Researcher: The target is an HTH crp-type domain-containing protein from Pseudomonadota: MRGFEELQDPAEHWLAELAGRNLREVPARADLLRQGDCTGPMHILIQGWAIRYKTLEDGRRQILSMLIPGDLFDINGFMASSMDHSIAALTGVTLARLDNDFLDIARREHSSLEKALWCDIHVTAAIQREWSTSLGQRTARERMAHLMCELYLRQHQAKLTQGRCCAFPLTQIELAEALGMTPVYVNRTLQDLRREGLVQLEHRTLTIFDLPQLKRVALFDSGYLKICGDDGGSAPEKENDYAL

The starting design is a 65-residue minibinder: MKKYSKEERREAADALLMKLIAIRLMRKHGLLSDKEIKKMKKKLKKEFKDYFDDDEIDDFFDFLL

Computed backbone of the complex, before any changes:
Amino acid sequence: MRGFEELQDPAEHWLAELAGRNLREVPARADLLRQGDCTGPMHILIQGWAIRYKTLEDGRRQILSMLIPGDLFDINGFMASSMDHSIAALTGVTLARLDNDFLDIARREHSSLEKALWCDIHVTAAIQREWSTSLGQRTARERMAHLMCELYLRQHQAKLTQGRCCAFPLTQIELAEALGMTPVYVNRTLQDLRREGLVQLEHRTLTIFDLPQLKRVALFDSGYLKICGDDGGSAPEKENDYAL
Amino acid sequence: MKKYSKEERREAADALLMKLIAIRLMRKHGLLSDKEIKKMKKKLKKEFKDYFDDDEIDDFFDFLL
């Protein structure tokens, strides 16, 4: 999205009043926080994608995780520390800053909001454990398929998909940096998955033609995305899309 | 008939933004149903009616949720 000032309906100018204090736009590839920076206020990603990454002394970059719309990053105030990694916009992004009152309100007035914050921390940690498992034990083909399943399902839960289509704005170089593979192997693996009729990746859009089979290729189990489960004070949902 | 300074509307917009982010986070983790969100949207339109009309609240919702 291009920001509030590019809205074309009658309310465009009042939306622009919001952009100046707690909402900001950051261009693609710009660092949001750098390793060594003091931590700042917490943010939520409203639009666009970001990455957490580290660069080794020899210049090799590892993408540690993907941030998609709805994801939180950094903690401010009582946890004052320095960043042990960097965060950068992958696409152009819109960020909302969460002020210190947000956390106080959650603790004091909204038990479900406080629970949501804890769930977010726990699910984020579970995702990192699964990436560690992939990098240590999955094959290149399994890693690629697994990342596609994860990012599709995370976007599906955030209501960001249309059927089996979702945003997938990673370049092959960025996929290589996330999956611990060379760009050549990334290209070959993508061609193999396409030739098998499992996926199509064009124009930064992923289409999954056979999700059950892609999950089998990936050795994918969605349980790690659901570790806060159904018992956490929420009303029972009849069924969720992970129940395959 | 209702006249608010730019700063008063901005403060109301900041308050509304925080409530919508809270809704988004609770929805993300399955702590609010779509039915509950619809009910909360109606409450927010009533709470903020002096600052924003229904179409403006709908635009906030569409942008953030």

Where do they meet?

Modeller: The binder's first helix lays Met18, Ile21 and Leu25 across a hydrophobic target patch including Ile44, Leu98 and Phe102, while binder Lys28 pairs with target Asp71 and Asp120. The third helix covers target Trp14, Leu15 and Ile46. All structures and binding changes here are computed predictions, not measurements.

Researcher: What do Lys6Tyr, Arg9Tyr, Ala22Asn and Glu56Leu do?

Modeller: They give a predicted loss. The binder sits differently: Tyr9 and Leu56 meet the region around target Val184, and position 56 leaves target Trp14. Asn22 loses alanine's contacts with target Phe102 and Leu113, a greasy spot that may disfavor an amide.

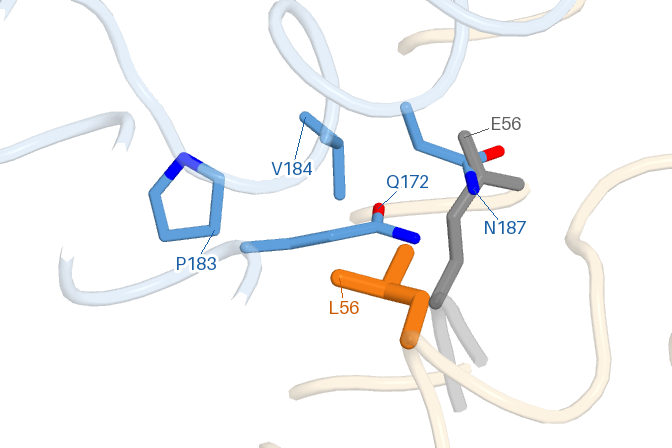
Glu56Leu near target Gln172, Pro183, Val184 and Asn187, with the old binder overlaid on the new pose (old side chain gray, new orange, target blue). In every panel, a dashed line is a polar contact in that particular model; only those that persist from model to model count as bonds in the text.

Researcher: And Arg10Glu with Arg24Met?

Modeller: Predicted binding is about unchanged. Glu10 removes a positive charge beside target Arg21 but finds no lasting partner, while Met24 settles against target Ile44 and Ile46. Neither is kept.

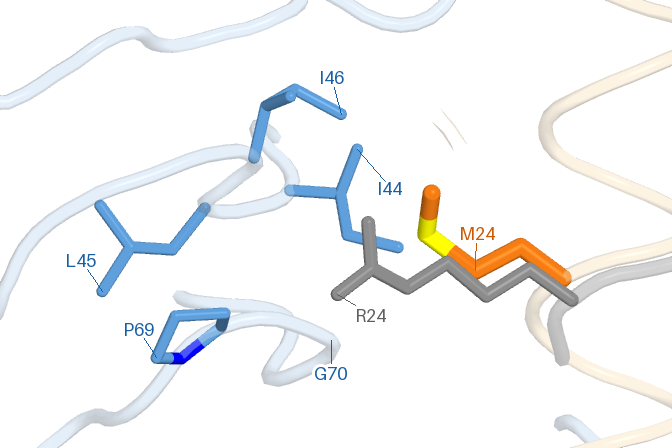
Arg24Met beside target Ile44, Ile46 and Gly70.

Researcher: What about Arg10His with Asp59Asn?

Modeller: Predicted binding stays level. His10 trades target Arg21 for a hydrogen bond to the target's Leu18 backbone, and position 59 moves from target Trp14 to Ala11. The original arginine repulsion apparently costs little.

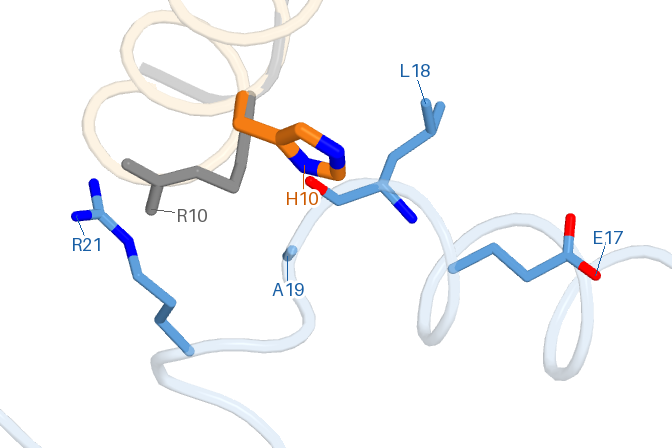
Arg10His near target Leu18 and Arg21.

Researcher: How do Met26Tyr and Leu31Gln fare?

Modeller: Predicted binding is reduced. The binder shifts, Tyr26 hydrogen-bonds to the backbone of target Ser112, and Gln31 abandons target Ser112, Lys115 and Ala116 for Cys228. The first helix loses contacts with target Leu23, Ile44 and Leu98, probably outweighing its new ones.

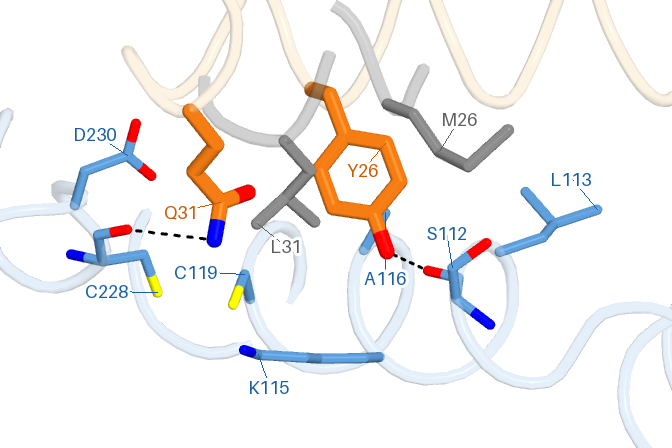
Met26Tyr and Leu31Gln with target Ser112, Ala116 and Cys228.

Researcher: What follows from Leu17Phe and Arg24Asn?

Modeller: A predicted loss. Phe17 exchanges target Leu23 for Leu18, Asn22 and Ala96, while Asn24, like arginine, only grazes the target. Binder Phe63 and Leu64 both lose target Ile46, so the ring may disturb neighboring packing.

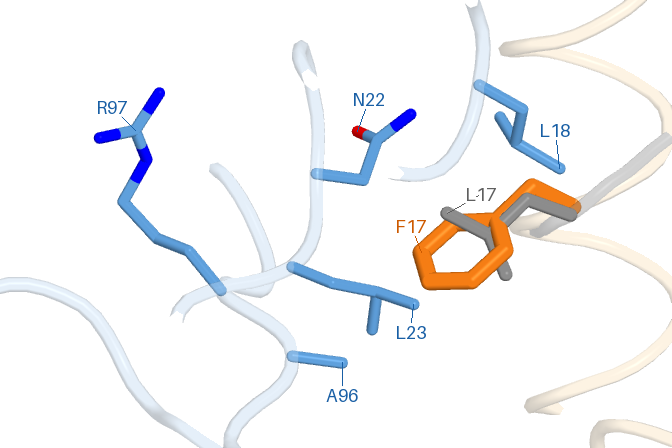
Leu17Phe among target Leu18, Asn22, Leu23 and Ala96.

Researcher: And Ile21Asn with Gly30His?

Modeller: Predicted binding is sharply reduced. Binder Ile21 fits against target Ile44, Leu98 and Phe102; asparagine scarcely reaches that patch, and binder Leu25 loses part of its hold too. His30 meets target Asp230, but that seems poor compensation for putting a polar group in the hydrophobic center.

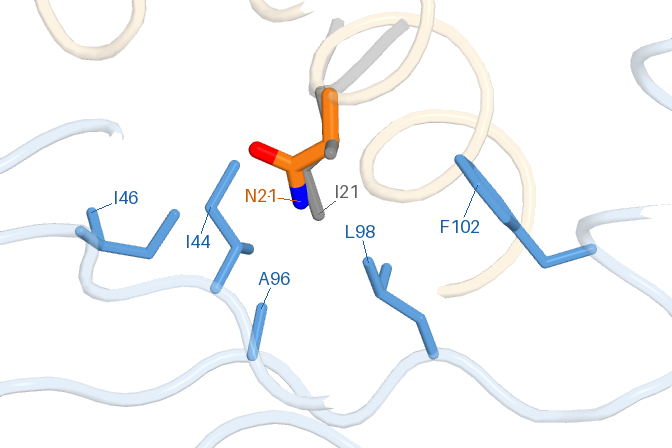
Ile21Asn facing target Ile44, Leu98 and Phe102.

Researcher: What about Ile21Asp with Ala22Met?

Modeller: The predicted loss is large. The binder cannot be placed reliably, so its new contacts are unknown. Burying a charge and crowding alanine's space beside target Phe102 and Leu113 are both plausible causes.

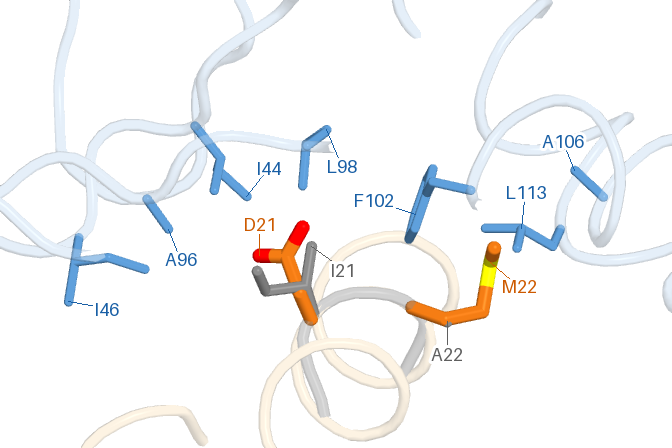
Ile21Asp and Ala22Met overlaid on the earlier pose, near target Ile44, Leu98, Phe102 and Leu113.

Researcher: How does the variant with Gly30Leu and Glu56Val compare?

Modeller: Predicted binding is much the same. Val56 rests on target Trp14 as glutamate does, and Leu30 merely brushes target Gln157. The starting sequence remains the working design.

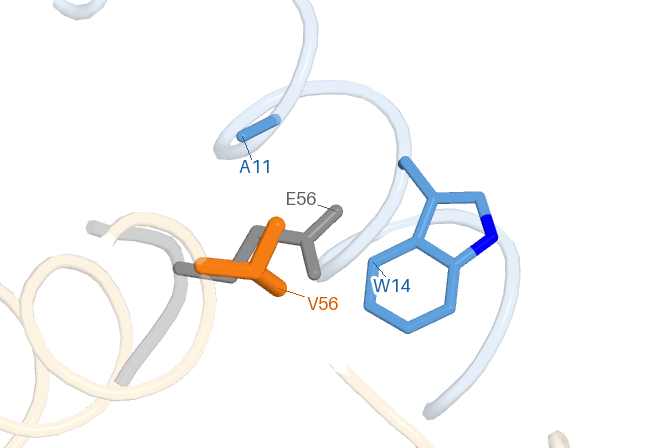
Glu56Val beside target Ala11 and Trp14.

Researcher: And His29Tyr with Leu31Phe?

Modeller: They bring a predicted gain, and both enter the working design. Tyr29 retains a hydrogen bond to target Asp120 and extends to Val123. Phe31 keeps leucine's partners and adds target Cys119. The larger rings seem to cover this target helix more fully, though their contributions cannot be separated.

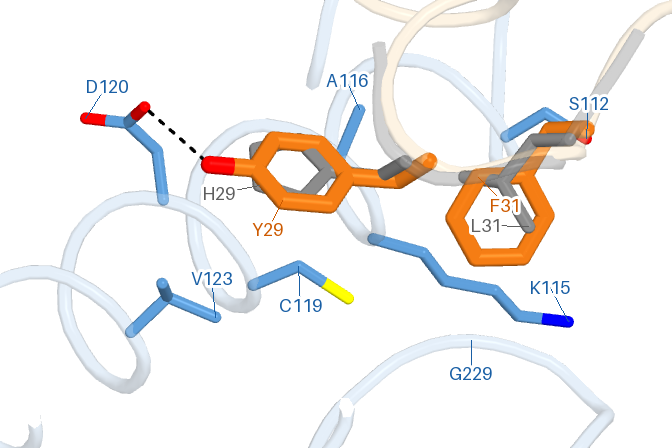
His29Tyr and Leu31Phe along target Ala116, Cys119, Asp120 and Val123.

Researcher: What do Arg9Val, Leu17Asn, Met18Lys and Leu64Met do?

Modeller: Predicted binding is greatly reduced. Asn17 nearly lets go of target Leu23, and Lys18 swaps packing against target Leu98 and Phe102 for a salt bridge with Asp101. Positions 9 and 64 change little in contact. An ion pair probably cannot replace the lost hydrophobic burial.

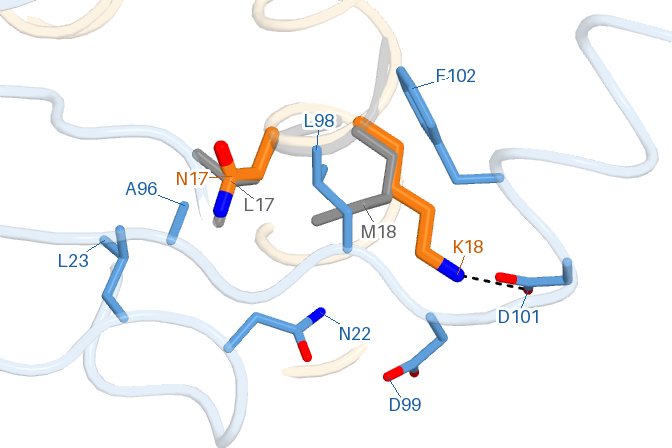
Met18Lys and Leu17Asn near target Leu23, Leu98, Asp101 and Phe102.

Researcher: How about Arg24Tyr, Met26Asp, Asp59Phe and Phe63Arg?

Modeller: That variant shows a predicted loss. Tyr24 gains packing against target Ile44 and Gly70, Asp26 hydrogen-bonds to target His110 and Ser112, and Phe59 stays on target Ala11. However, Arg63 gives up phenylalanine's contacts with target Glu12, Leu15, Leu23 and Ile46, a likely cost.

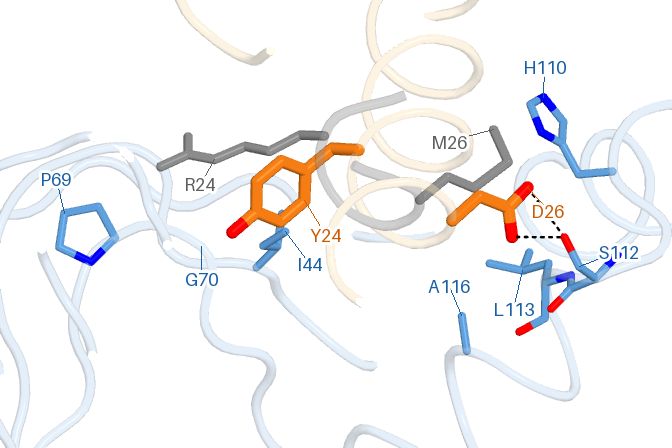
Met26Asp and Arg24Tyr with target Ile44, Gly70, His110 and Ser112.

Researcher: And Met26Ser with Tyr29Phe?

Modeller: Predicted binding is reduced. Ser26 hydrogen-bonds to target Ser112 but lacks methionine's reach to Leu113. Phe29, having no hydroxyl, loses the hydrogen bond to target Asp120, and also leaves Val123. Either substitution could be responsible.

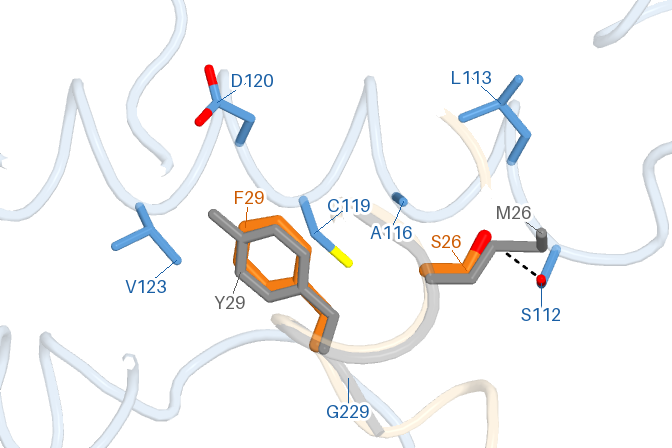
Tyr29Phe and Met26Ser beside target Ser112, Leu113, Asp120 and Val123.

Researcher: What happens with Tyr29His and Phe63Ile?

Modeller: There is a predicted loss. His29 still bonds to target Asp120 but misses Val123, and Ile63 keeps only target Leu15 among phenylalanine's partners. Both positions appear to benefit from larger rings.

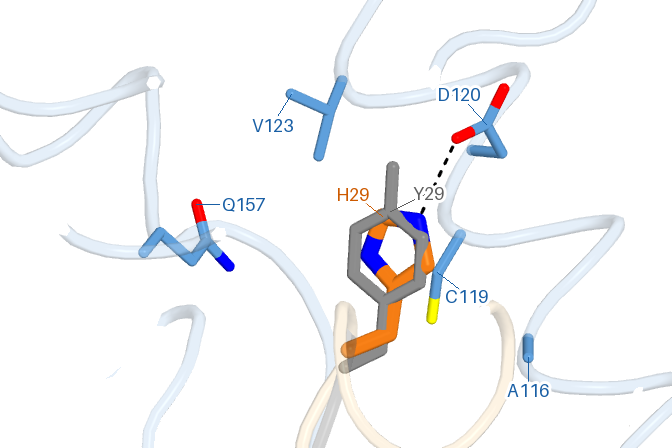
Tyr29His near target Cys119, Asp120 and Val123.

Researcher: And Arg9Phe, Arg24Gly, Phe31Ile and Asp59Arg?

Modeller: Together they reduce predicted binding. Phe9 gains target Trp14 and Arg59 pairs with target Asp9, but Ile31 loses target Cys119. Gly24 makes no lasting contact and may also destabilize the binder's helix.

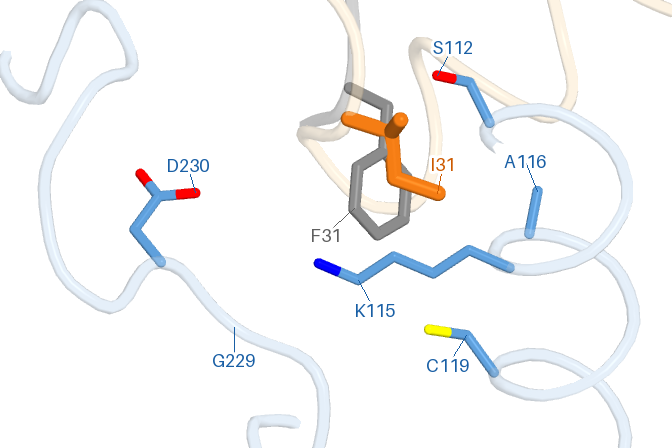
Phe31Ile beside target Lys115, Ala116 and Cys119.

Researcher: What about Asp14Asn, Arg24Phe, Met40Arg and Phe61Ile?

Modeller: Predicted binding is improved, and all four join the working design. Positions 14 and 24 previously only skim the surface; now Asn14 hydrogen-bonds to target Asn22, and Phe24 nestles among target Met1, Ile44, Gly70 and Ala158. Arg40 adds a salt bridge to target Glu109, while position 61 stays off the interface. Any of the new contacts may contribute.

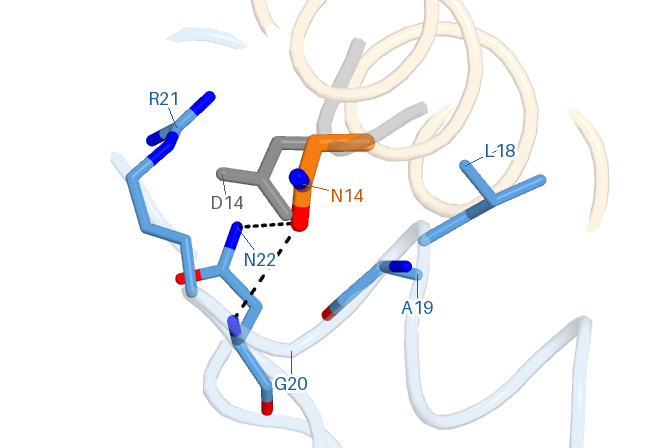
Asp14Asn near target Ala19, Arg21 and Asn22.

Researcher: How do Phe24Thr and Leu64Tyr fare?

Modeller: They produce a predicted loss. Thr24 loses all the ring's packing. Tyr64 keeps target Ile46, but the backbone hydrogen bonds from binder positions 63 and 64 to target Met1 disappear. This suggests that Phe24 matters, without isolating it.

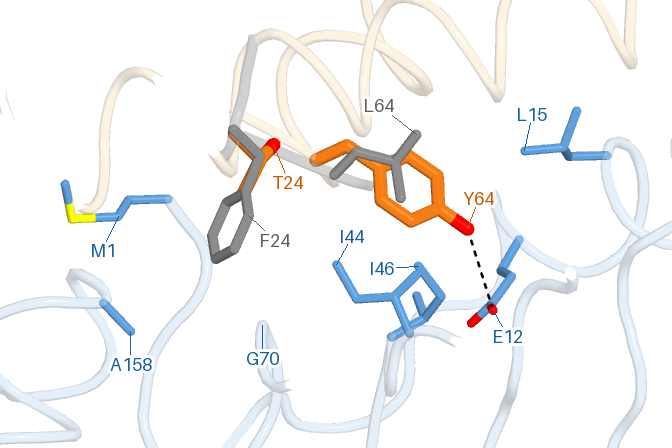
Leu64Tyr and Phe24Thr with target Met1, Ile44, Ile46 and Ala158.

Researcher: Which design is best overall?

Modeller: The working design carrying Asp14Asn, Arg24Phe, His29Tyr, Leu31Phe, Met40Arg and Phe61Ile: MKKYSKEERREAANALLMKLIAIFLMRKYGFLSDKEIKKRKKKLKKEFKDYFDDDEIDDFIDFLL

Its predicted binding is improved over the start, and its interface is modelled with confidence.

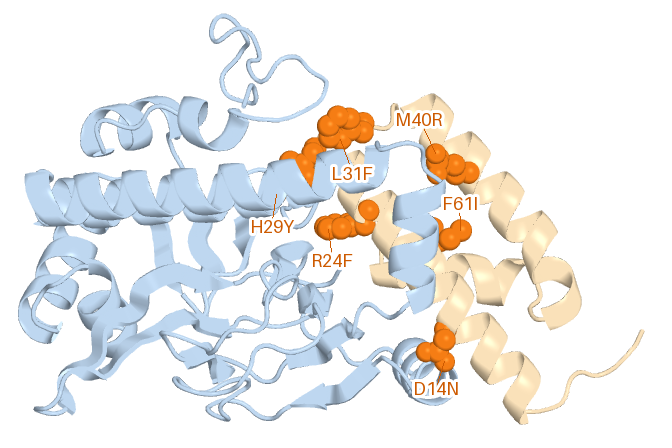
The final complex, with the target pale blue, the binder pale orange and the substituted side chains as orange spheres.

Researcher: What does this target want from a binder?

Modeller: The predictions favor a hydrophobic face on the binder's first helix: Leu17, Met18, Ile21, Leu25 and Met26 around a small Ala22. Aromatic rings extend it, with Phe24 by target Ile44, Tyr29 and Phe31 by target Cys119, and Phe60 and Phe63 on target Leu15. Polar partners suit the rim: binder Asn14 for target Asn22, Lys28 for target Asp71 and Asp120, the Tyr29 hydroxyl for target Asp120, and Arg40 for target Glu109.

Because the substitutions come in groups, these individual preferences are inferences. Binder positions 10 and 30 look fairly tolerant. The predictions discourage shrinking the interface rings or trading packing for hydrogen bonds and, most strongly, placing polar or charged side chains at binder positions 17, 18 and 21.